The binder covered a largely helical surface of a DnaJ domain protein from Photobacterium. Leucine and valine side chains made up much of this surface, which also took in the amino terminus, several charged residues and a glycine-containing loop.

Target sequence: MTTFHDLLGTTEHTTPSEIKKRYKLLSHRLHPDKLGSGALMQLVTLAYNEILQGNGNKICESVVSEKLVLTKKYAQKLKHELESQRTKNIDLEQQILDLRKSLNKEKNENKNLTEHLKMKQPKR

Starting sequence of the 65-residue minibinder: MKSELKELLIIGLREQKEAVEKHGPINAETAIELMKNIAKSMSDEEFKELKEEGKKLIEAIEKFS

In silico complex, binder last:
């Protein structure tokens, strides 16, 4: 069973200043901009936040499991929203095509009326 | 008993290995350090799969030596 202190490599005797230094070091090295792992960065961030709340000696496995379930639910929600937007975009594209056809039809009618009016102009 | 912590660690080790393969071993030892910190609390069976992913990361790093 792994505690949040185990994740950071700290103990209950580590000062808050030293814990913050440890967190900043790990998060800097793990940041995707420094070619680190986003998954490992999430673990480090979770551990630091739980230690700040006084939970450093709590077993982290249940908290990680709960967070993963919530993340999966959120990802599923975003996937459904993305599919809904894709369907709306397809519908809007069809509406644009229909309006373009109508616009071209009106342009042709206007051109024909203009030519008809030119033929009826008196010569004088 | 499923360990979501182990799954997330395996994902993290694989992400770090991919970064090493594409861009080189900058800061790659940090992932191994986290694995070691957590390994002291794991059973031998739980650690076996994690050890394999760590070995693959170490092999990727060594290609740049």
């Amino acid at each position: 069973m792994t505690t949040f202190h185990d994740l950071l490599g700290t103990t209950e005797h580590t000062t808050p200043s030293e814990i913050k230094k440890r967190y900043k070091l790990l998060s800097h090295r793990l940041h995707p901009d420094k070619l680190g792992s986003g998954a490992l960065m999430q673990l480090v961030t979770l551990a630091y936040n739980e230690i700040l709340q006084g939970n450093g000696n709590k077993i982290c496995e249940s908290v990680v499991s709960e967070k993963l379930v919530l993340t999966k639910k959120y990802a599923q929600k975003l996937k459904h929203e993305l599919e809904s937007q894709r369907t709306k975009n397809i519908d809007l594209e069809q509406q644009i095509l229909d309006l373009r056809k109508s616009l071209n039809k009106e342009k042709n009618e206007n051109k024909n009326l203009t030519e008809h009016l030119k033929m009826k102009q008196p010569k004088r | 008993m499923k360990s979501e912590l182990k799954e997330l660690l395996i994902i993290g080790l694989r992400e770090q290995k991919e970064a090493v393969e594409k861009h080189g071993p900058i800061n790659a030892e940090t992932a191994i350090e986290l694995m070691k910190n957590i390994a002291k609390s794991m059973s031998d069976e739980e650690f076996k799969e994690l050890k394999e992913e760590g070995k693959k990361l170490i092999e990727a790093i060594e290609k740049f030596s």

All structures and changes in binding described here came from computation, not experiment. Each design introduced mutations into the working design, the best binder up to that point.

## Design 1

Glu4Gln altered a first-helix contact with target Ser65 and Leu68, while Ser41Val replaced a second-helix serine hydrogen-bonded to target Met1 and Asp6. With both introduced, predicted affinity held, and the starting design was retained. Gln4 kept its contacts and Val41 its backbone bond to target Met1, suggesting that the serine hydroxyl was dispensable.

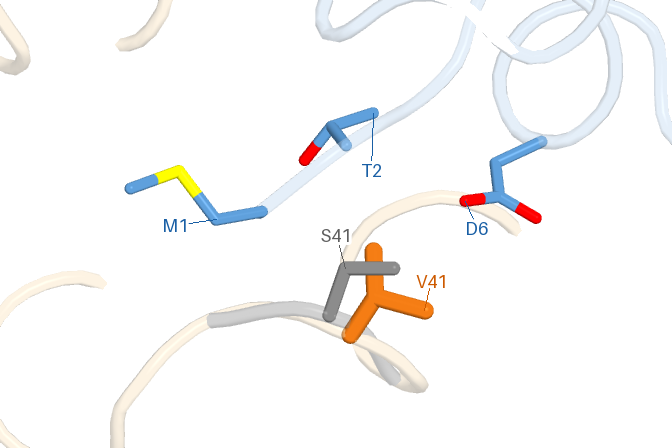
Ser41Val beside target Met1, Thr2 and Asp6, with the old side chain gray, the new one orange and target residues blue. Throughout, dashed lines are the polar contacts of just the one model drawn; the discussion ignores those that don't recur across predictions.

## Design 2

Ser41Leu replaced the same serine, and Glu15Leu removed a first-helix carboxylate hydrogen-bonded to target Ser37 and the backbone of Gly38 and Ala39. The pair was flagged for a possible affinity loss and dropped. The binder could not be placed reliably, perhaps because leucine cannot reproduce the glutamate's bonds.

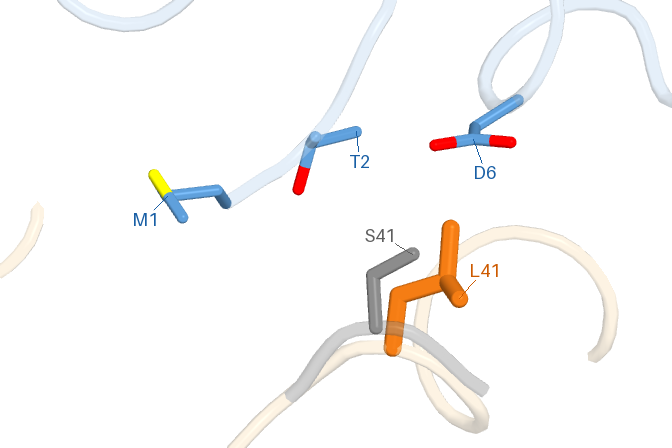
Ser41Leu beside target Met1, Thr2 and Asp6.

## Design 3

Asn27Tyr enlarged a binder loop residue resting against target Arg29. For predicted binding, it was neutral and was not retained. The ring met the same arginine and found no new partner.

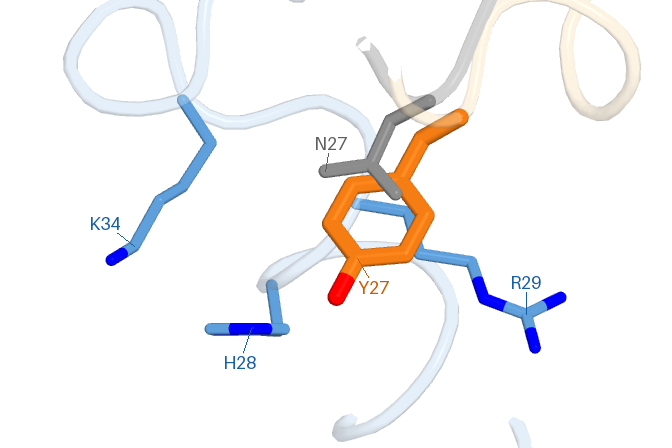
Asn27Tyr with target His28, Arg29 and Lys34.

## Design 4

Ala19Asn changed a first-helix contact with target Leu35, and Ile26Lys a loop residue grazing target Lys34 and Leu35. When both were introduced, predicted affinity rose, giving a new working design. Asn19 hydrogen-bonded to the backbone of target Leu35 and Gly36, whereas Lys26 stayed peripheral. An amide suits exposed backbone, although neither mutation was tested alone.

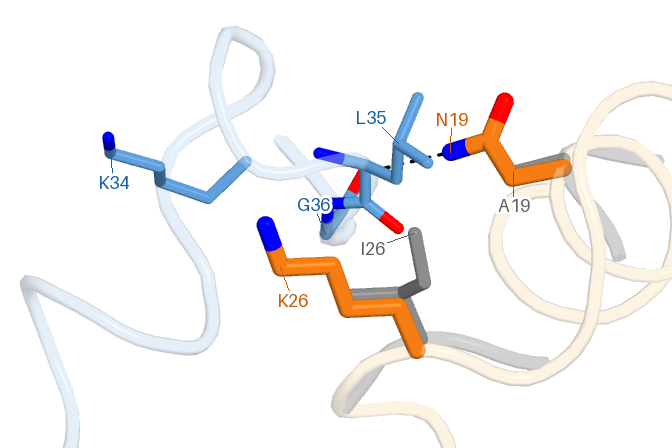
Ala19Asn and Ile26Lys with target Lys34, Leu35 and Gly36.

## Design 5

In the second helix, Glu33Leu removed a salt bridge to target Arg22, and Ile38Val shortened a side chain touching target Thr2 and Leu7. The prediction signalled an affinity gain, and both were carried forward. Leu33 only brushed target Leu26, Val38 kept its partners, and binder Asn37 gained a hydrogen bond to the target Leu7 backbone. The helix may have settled more favorably, through either mutation or both.

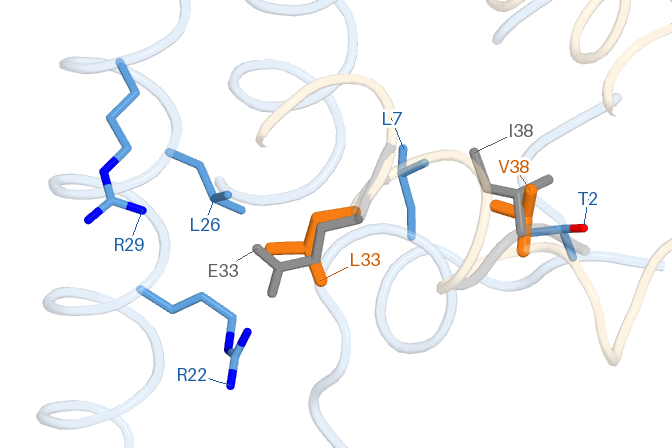
Ile38Val and Glu33Leu with target Thr2, Leu7, Arg22 and Leu26.

## Design 6

Gln16Arg replaced a first-helix residue bonded to the target Leu35 backbone, and Leu34Phe enlarged a second-helix contact with target Leu40 and Val44. For modelled binding, the pair was detrimental and was discarded. Arg16 kept the bond and Phe34 additionally reached target Leu7 and Leu26, but binder Asn37 lost its hydrogen bond, possibly because added bulk displaced the helix.

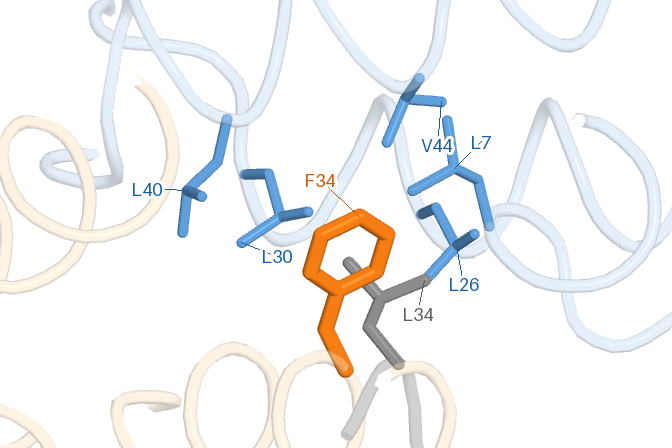
Leu34Phe among target Leu7, Leu26, Leu40 and Val44.

## Design 7

Leu8Met changed a first-helix contact with target Leu43, and Ser41Asn a residue bonded to target Met1 and Thr2. With these in place, expected affinity held, and neither was kept. Met8 additionally reached target Ala39, Leu68 and Lys72, while Asn41 exchanged the bond to target Thr2 for one to Asp6. Broader contact brought no evident benefit.

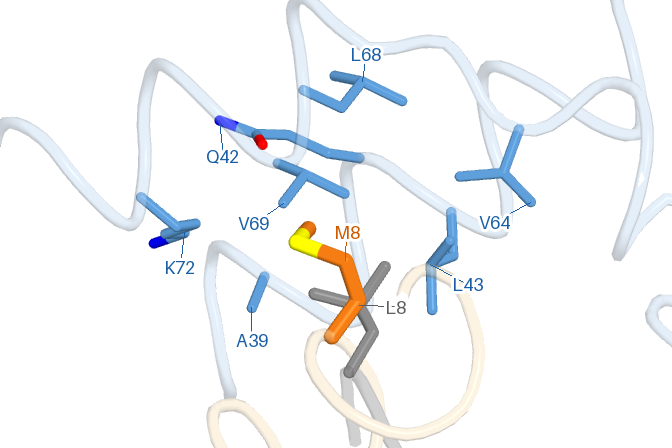
Leu8Met with target Ala39, Leu43, Leu68 and Lys72.

## Design 8

In the second helix, Thr30Asn altered a contact with target Arg29 and Leu30, and Ala31Val enlarged a residue skimming target Leu40. The calculation flagged an affinity loss, so the working design stood. Asn30 kept its partners and Val31 pressed against target Leu40, but binder Ser41 lost its backbone bond to target Met1, suggesting a shifted helix.

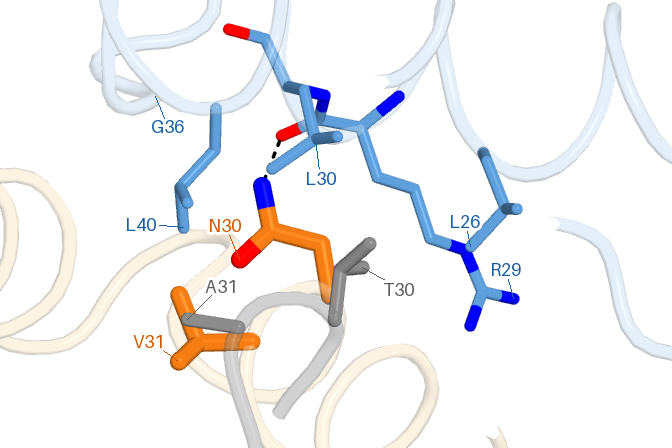
Thr30Asn and Ala31Val with target Arg29, Leu30 and Leu40.

## Design 9

Gln16Val and Leu34Val shortened the residues meeting target Leu35 and Gly36, and Leu40 and Val44, respectively. For predicted binding, they were strongly detrimental and were rejected. Both valines made only glancing contact, and the hydrogen bonds to target Leu35 and Leu7 disappeared. Valine probably lacked reach at one or both sites.

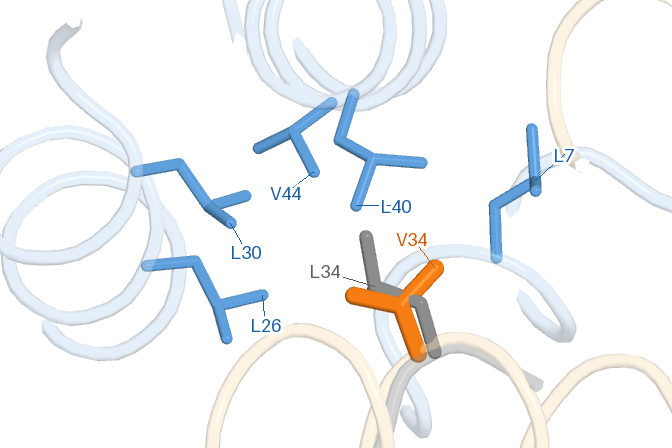
Leu34Val with target Leu30, Leu40 and Val44.

## Design 10

Leu9Tyr replaced a first-helix leucine lying against target Leu43. On its introduction, computed affinity held, and leucine was retained. Tyr9 also touched target Leu7 and Leu40, so the site apparently accommodated a ring without rewarding it.

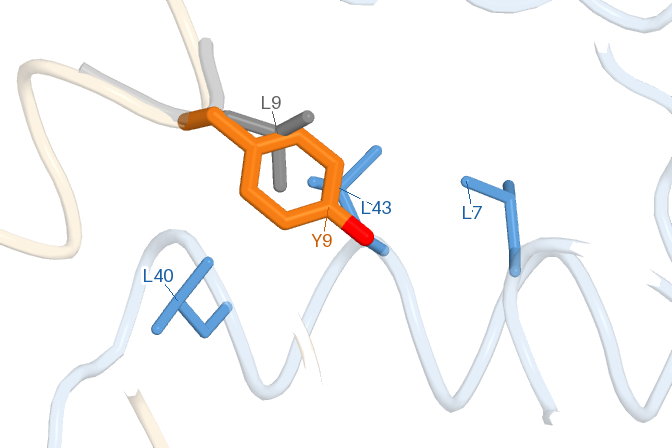
Leu9Tyr with target Leu7, Leu40 and Leu43.

## Design 11

Glu15Lys reversed the charge facing target Ser37, Gly38 and Ala39, while Ala31Leu added bulk near target Leu40. A large affinity loss was predicted, and both were dropped. No dependable binding arrangement emerged. Lysine cannot accept hydrogen bonds from backbone amides, though crowding by leucine may also have contributed.

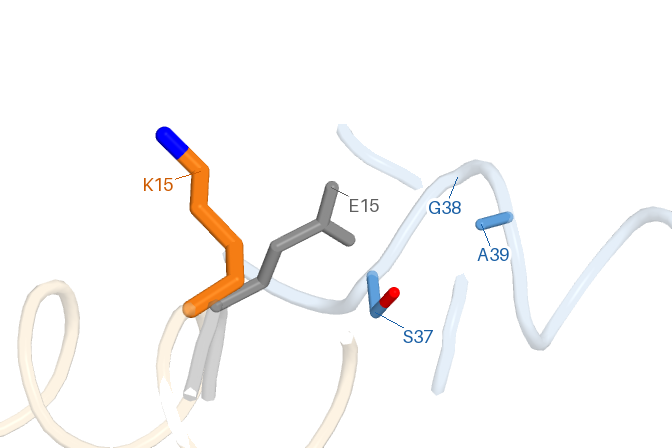
Glu15Lys with target Ser37, Gly38 and Ala39.

## Design 12

Glu15Arg replaced the same loop-binding carboxylate, and Asn27Val changed the contact with target Arg29. For modelled binding, the combination was severely detrimental and was set aside. The binder's position became uncertain, consistent with a need for an acceptor at position 15, although the valine's effect was not isolated.

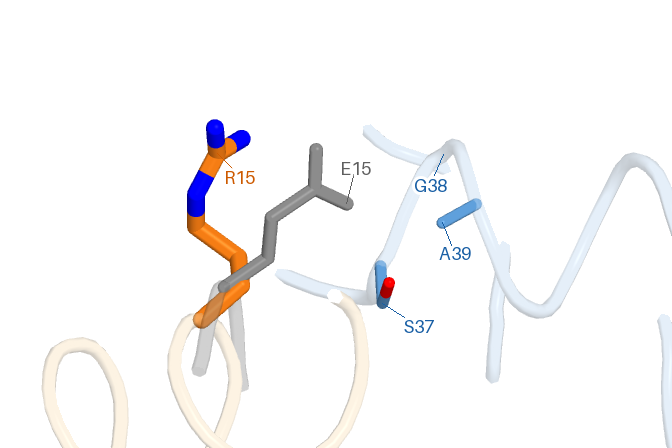
Glu15Arg with target Ser37, Gly38 and Ala39.

## Design 13

Glu15Lys and Gln16Arg replaced neighbors hydrogen-bonded along target Leu35 to Ala39. When they entered the binder, predicted affinity fell steeply, and neither was adopted. The complex could not be modelled with confidence. Since Arg16 had preserved its bond in design 6, the missing carboxylate seemed the likelier cause.

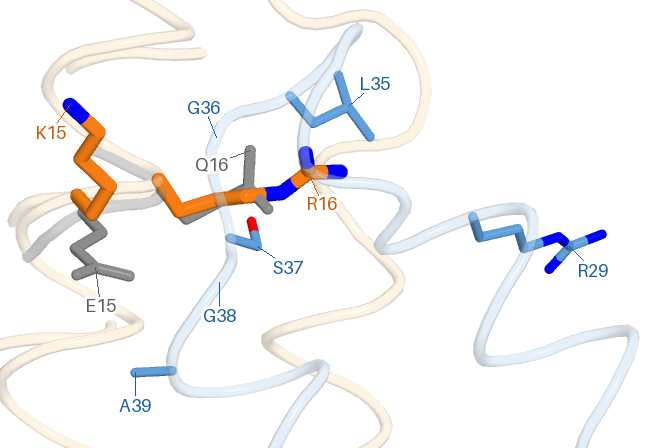
Glu15Lys and Gln16Arg with target Arg29 and Leu35 through Ala39.

## Design 14

Glu4Tyr altered the contact with target Ser65 and Leu68, and Glu15Val replaced the glutamate bonded to target Ser37 through Ala39. The pair was flagged for a predicted affinity loss and discarded. Tyr4 kept its partners, while Val15 touched target Ser37 without hydrogen bonding, plausibly explaining the decline.

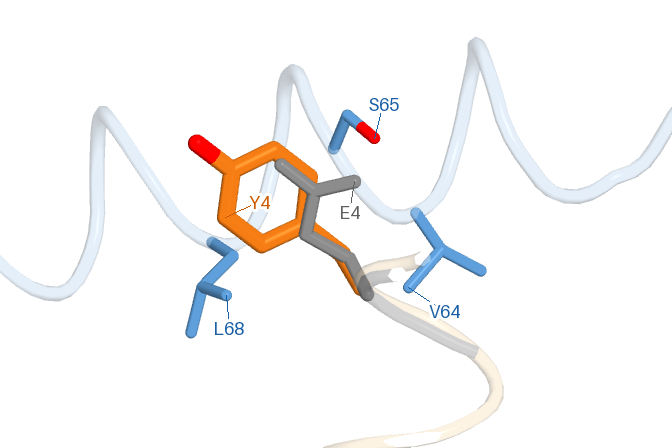
Glu4Tyr with target Val64, Ser65 and Leu68.

## Design 15

Leu8Gln put a polar side chain where leucine had met target Leu43. For predicted binding, it was beneficial and joined the working design. Gln8 lay against target Ala39, Leu43 and Leu68 and hydrogen-bonded to target Gln42 and the Ala39 backbone. Its stem apparently preserved packing while its amide added bonds unavailable to leucine or methionine.

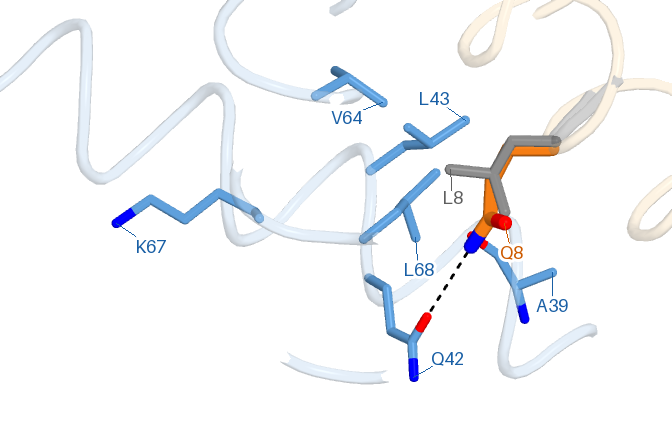
Leu8Gln with target Ala39, Gln42, Leu43 and Leu68.

## Design 16

In the first helix, Leu5Ile reshaped a contact with target Thr2, Leu43, Cys60 and Glu61, and Gly12Val enlarged a residue whose backbone bonded to target Ser37. With both present, computed affinity fell sharply, and the working design stood. No reliable placement was found; valine may have blocked close approach, or isoleucine may have fitted poorly.

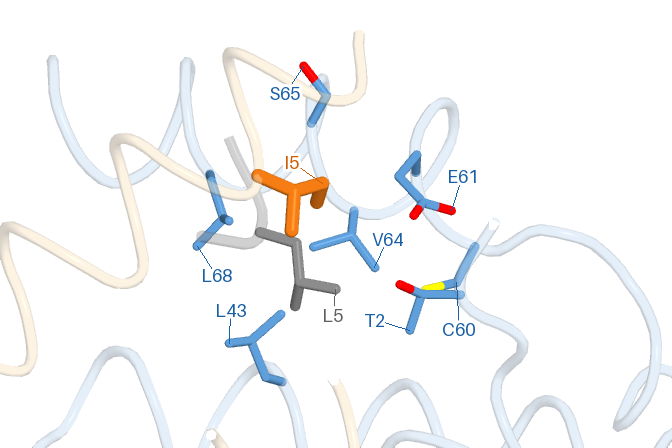
Leu5Ile with target Thr2, Leu43, Cys60 and Glu61.

## Design 17

Gln8Asn shortened the side chain bonded to target Ala39 and Gln42. The prediction indicated an affinity loss, so glutamine stayed. Asn8 still touched target Leu43 and Leu68 but formed neither bond, presumably because its amide fell short.

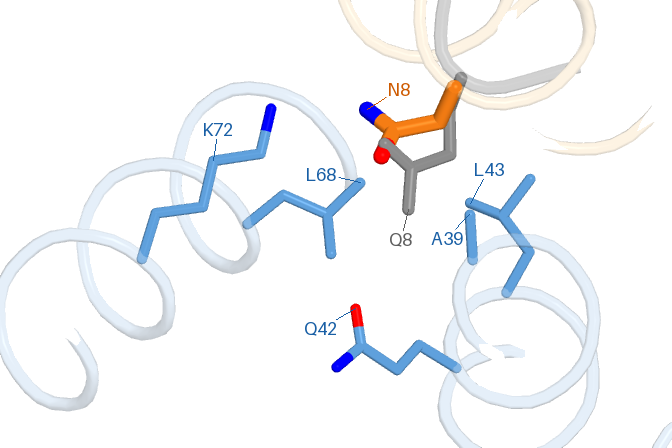
Gln8Asn with target Ala39, Gln42, Leu43 and Leu68.

## Design 18

Ala31Leu enlarged the residue near target Leu40, and Asn37Glu replaced the second-helix amide bonded to the target Leu7 backbone. For expected binding, they were highly detrimental and were rejected. The binding geometry was unresolved. Glutamate cannot donate a hydrogen bond to a carbonyl, and leucine may have crowded the interface.

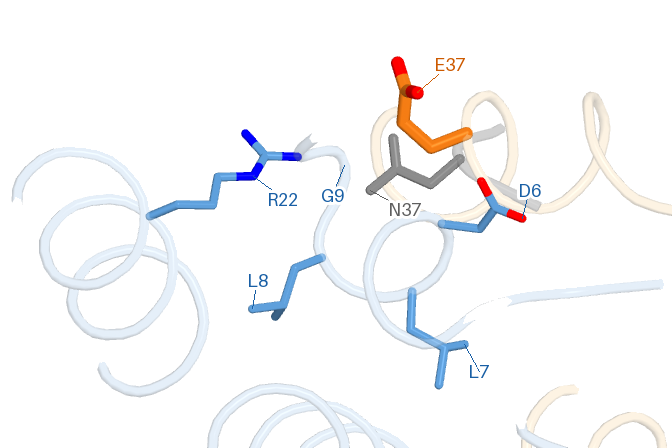
Asn37Glu with target Asp6 through Gly9 and Arg22.

## Design 19

Met35Ile and Phe64Tyr changed second- and third-helix residues, neither in persistent contact with the target. When they were introduced, predicted affinity rose, and both were kept. Neither new residue engaged the target steadily, so the contacts did not explain the gain.

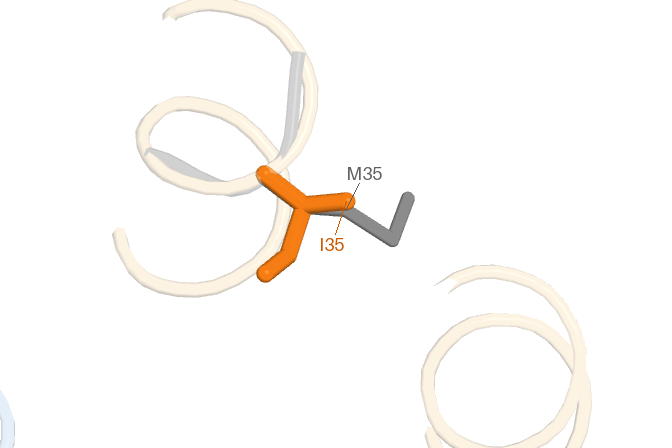
Met35Ile, with no target residue near enough to be drawn.

## The final design and the target's preferences

Design 19 was the best overall, with predicted binding far better than at the start. It carried Leu8Gln, Ala19Asn, Ile26Lys, Glu33Leu, Met35Ile, Ile38Val and Phe64Tyr, and its interface was modelled with confidence.

Final sequence: MKSELKEQLIIGLREQKENVEKHGPKNAETAILLIKNVAKSMSDEEFKELKEEGKKLIEAIEKYS

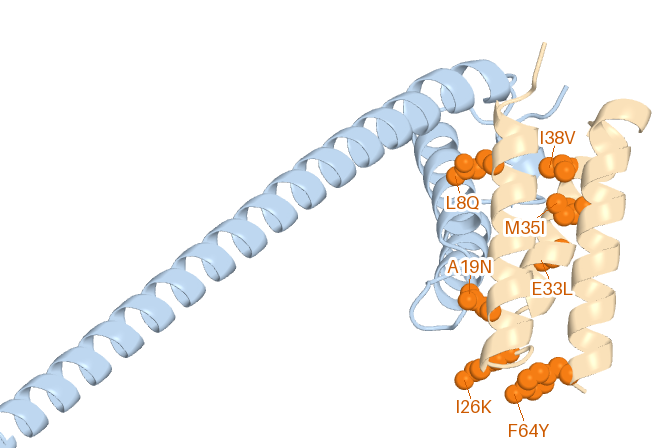
The final complex, with the target pale blue, the binder pale orange and side chains differing from the start as orange spheres.

The predictions favored polar side chains that reached the target's backbone. Binder Glu15, Gln16 and Asn19 bonded along target Leu35 to Ala39, and binder Asn37 to target Leu7. Position 8 gave the cleanest evidence, calling for both the length and the amide of glutamine. Alongside these bonds, aliphatic binder residues Leu5, Leu9, Leu34 and Val38 covered target Leu7, Leu40, Leu43 and Val44, while binder positions 4, 9, 27 and 41 tolerated some variation.

The predictions disfavored every design lacking Glu15, especially those with a positive charge there. They also argued against enlarging binder Gly12 or Ala31, resizing Leu34, or replacing Gln16 or Asn37, although all these changes were tested only in pairs. Overall, they favored well-placed hydrogen bonds around a closely fitted hydrophobic patch over added bulk.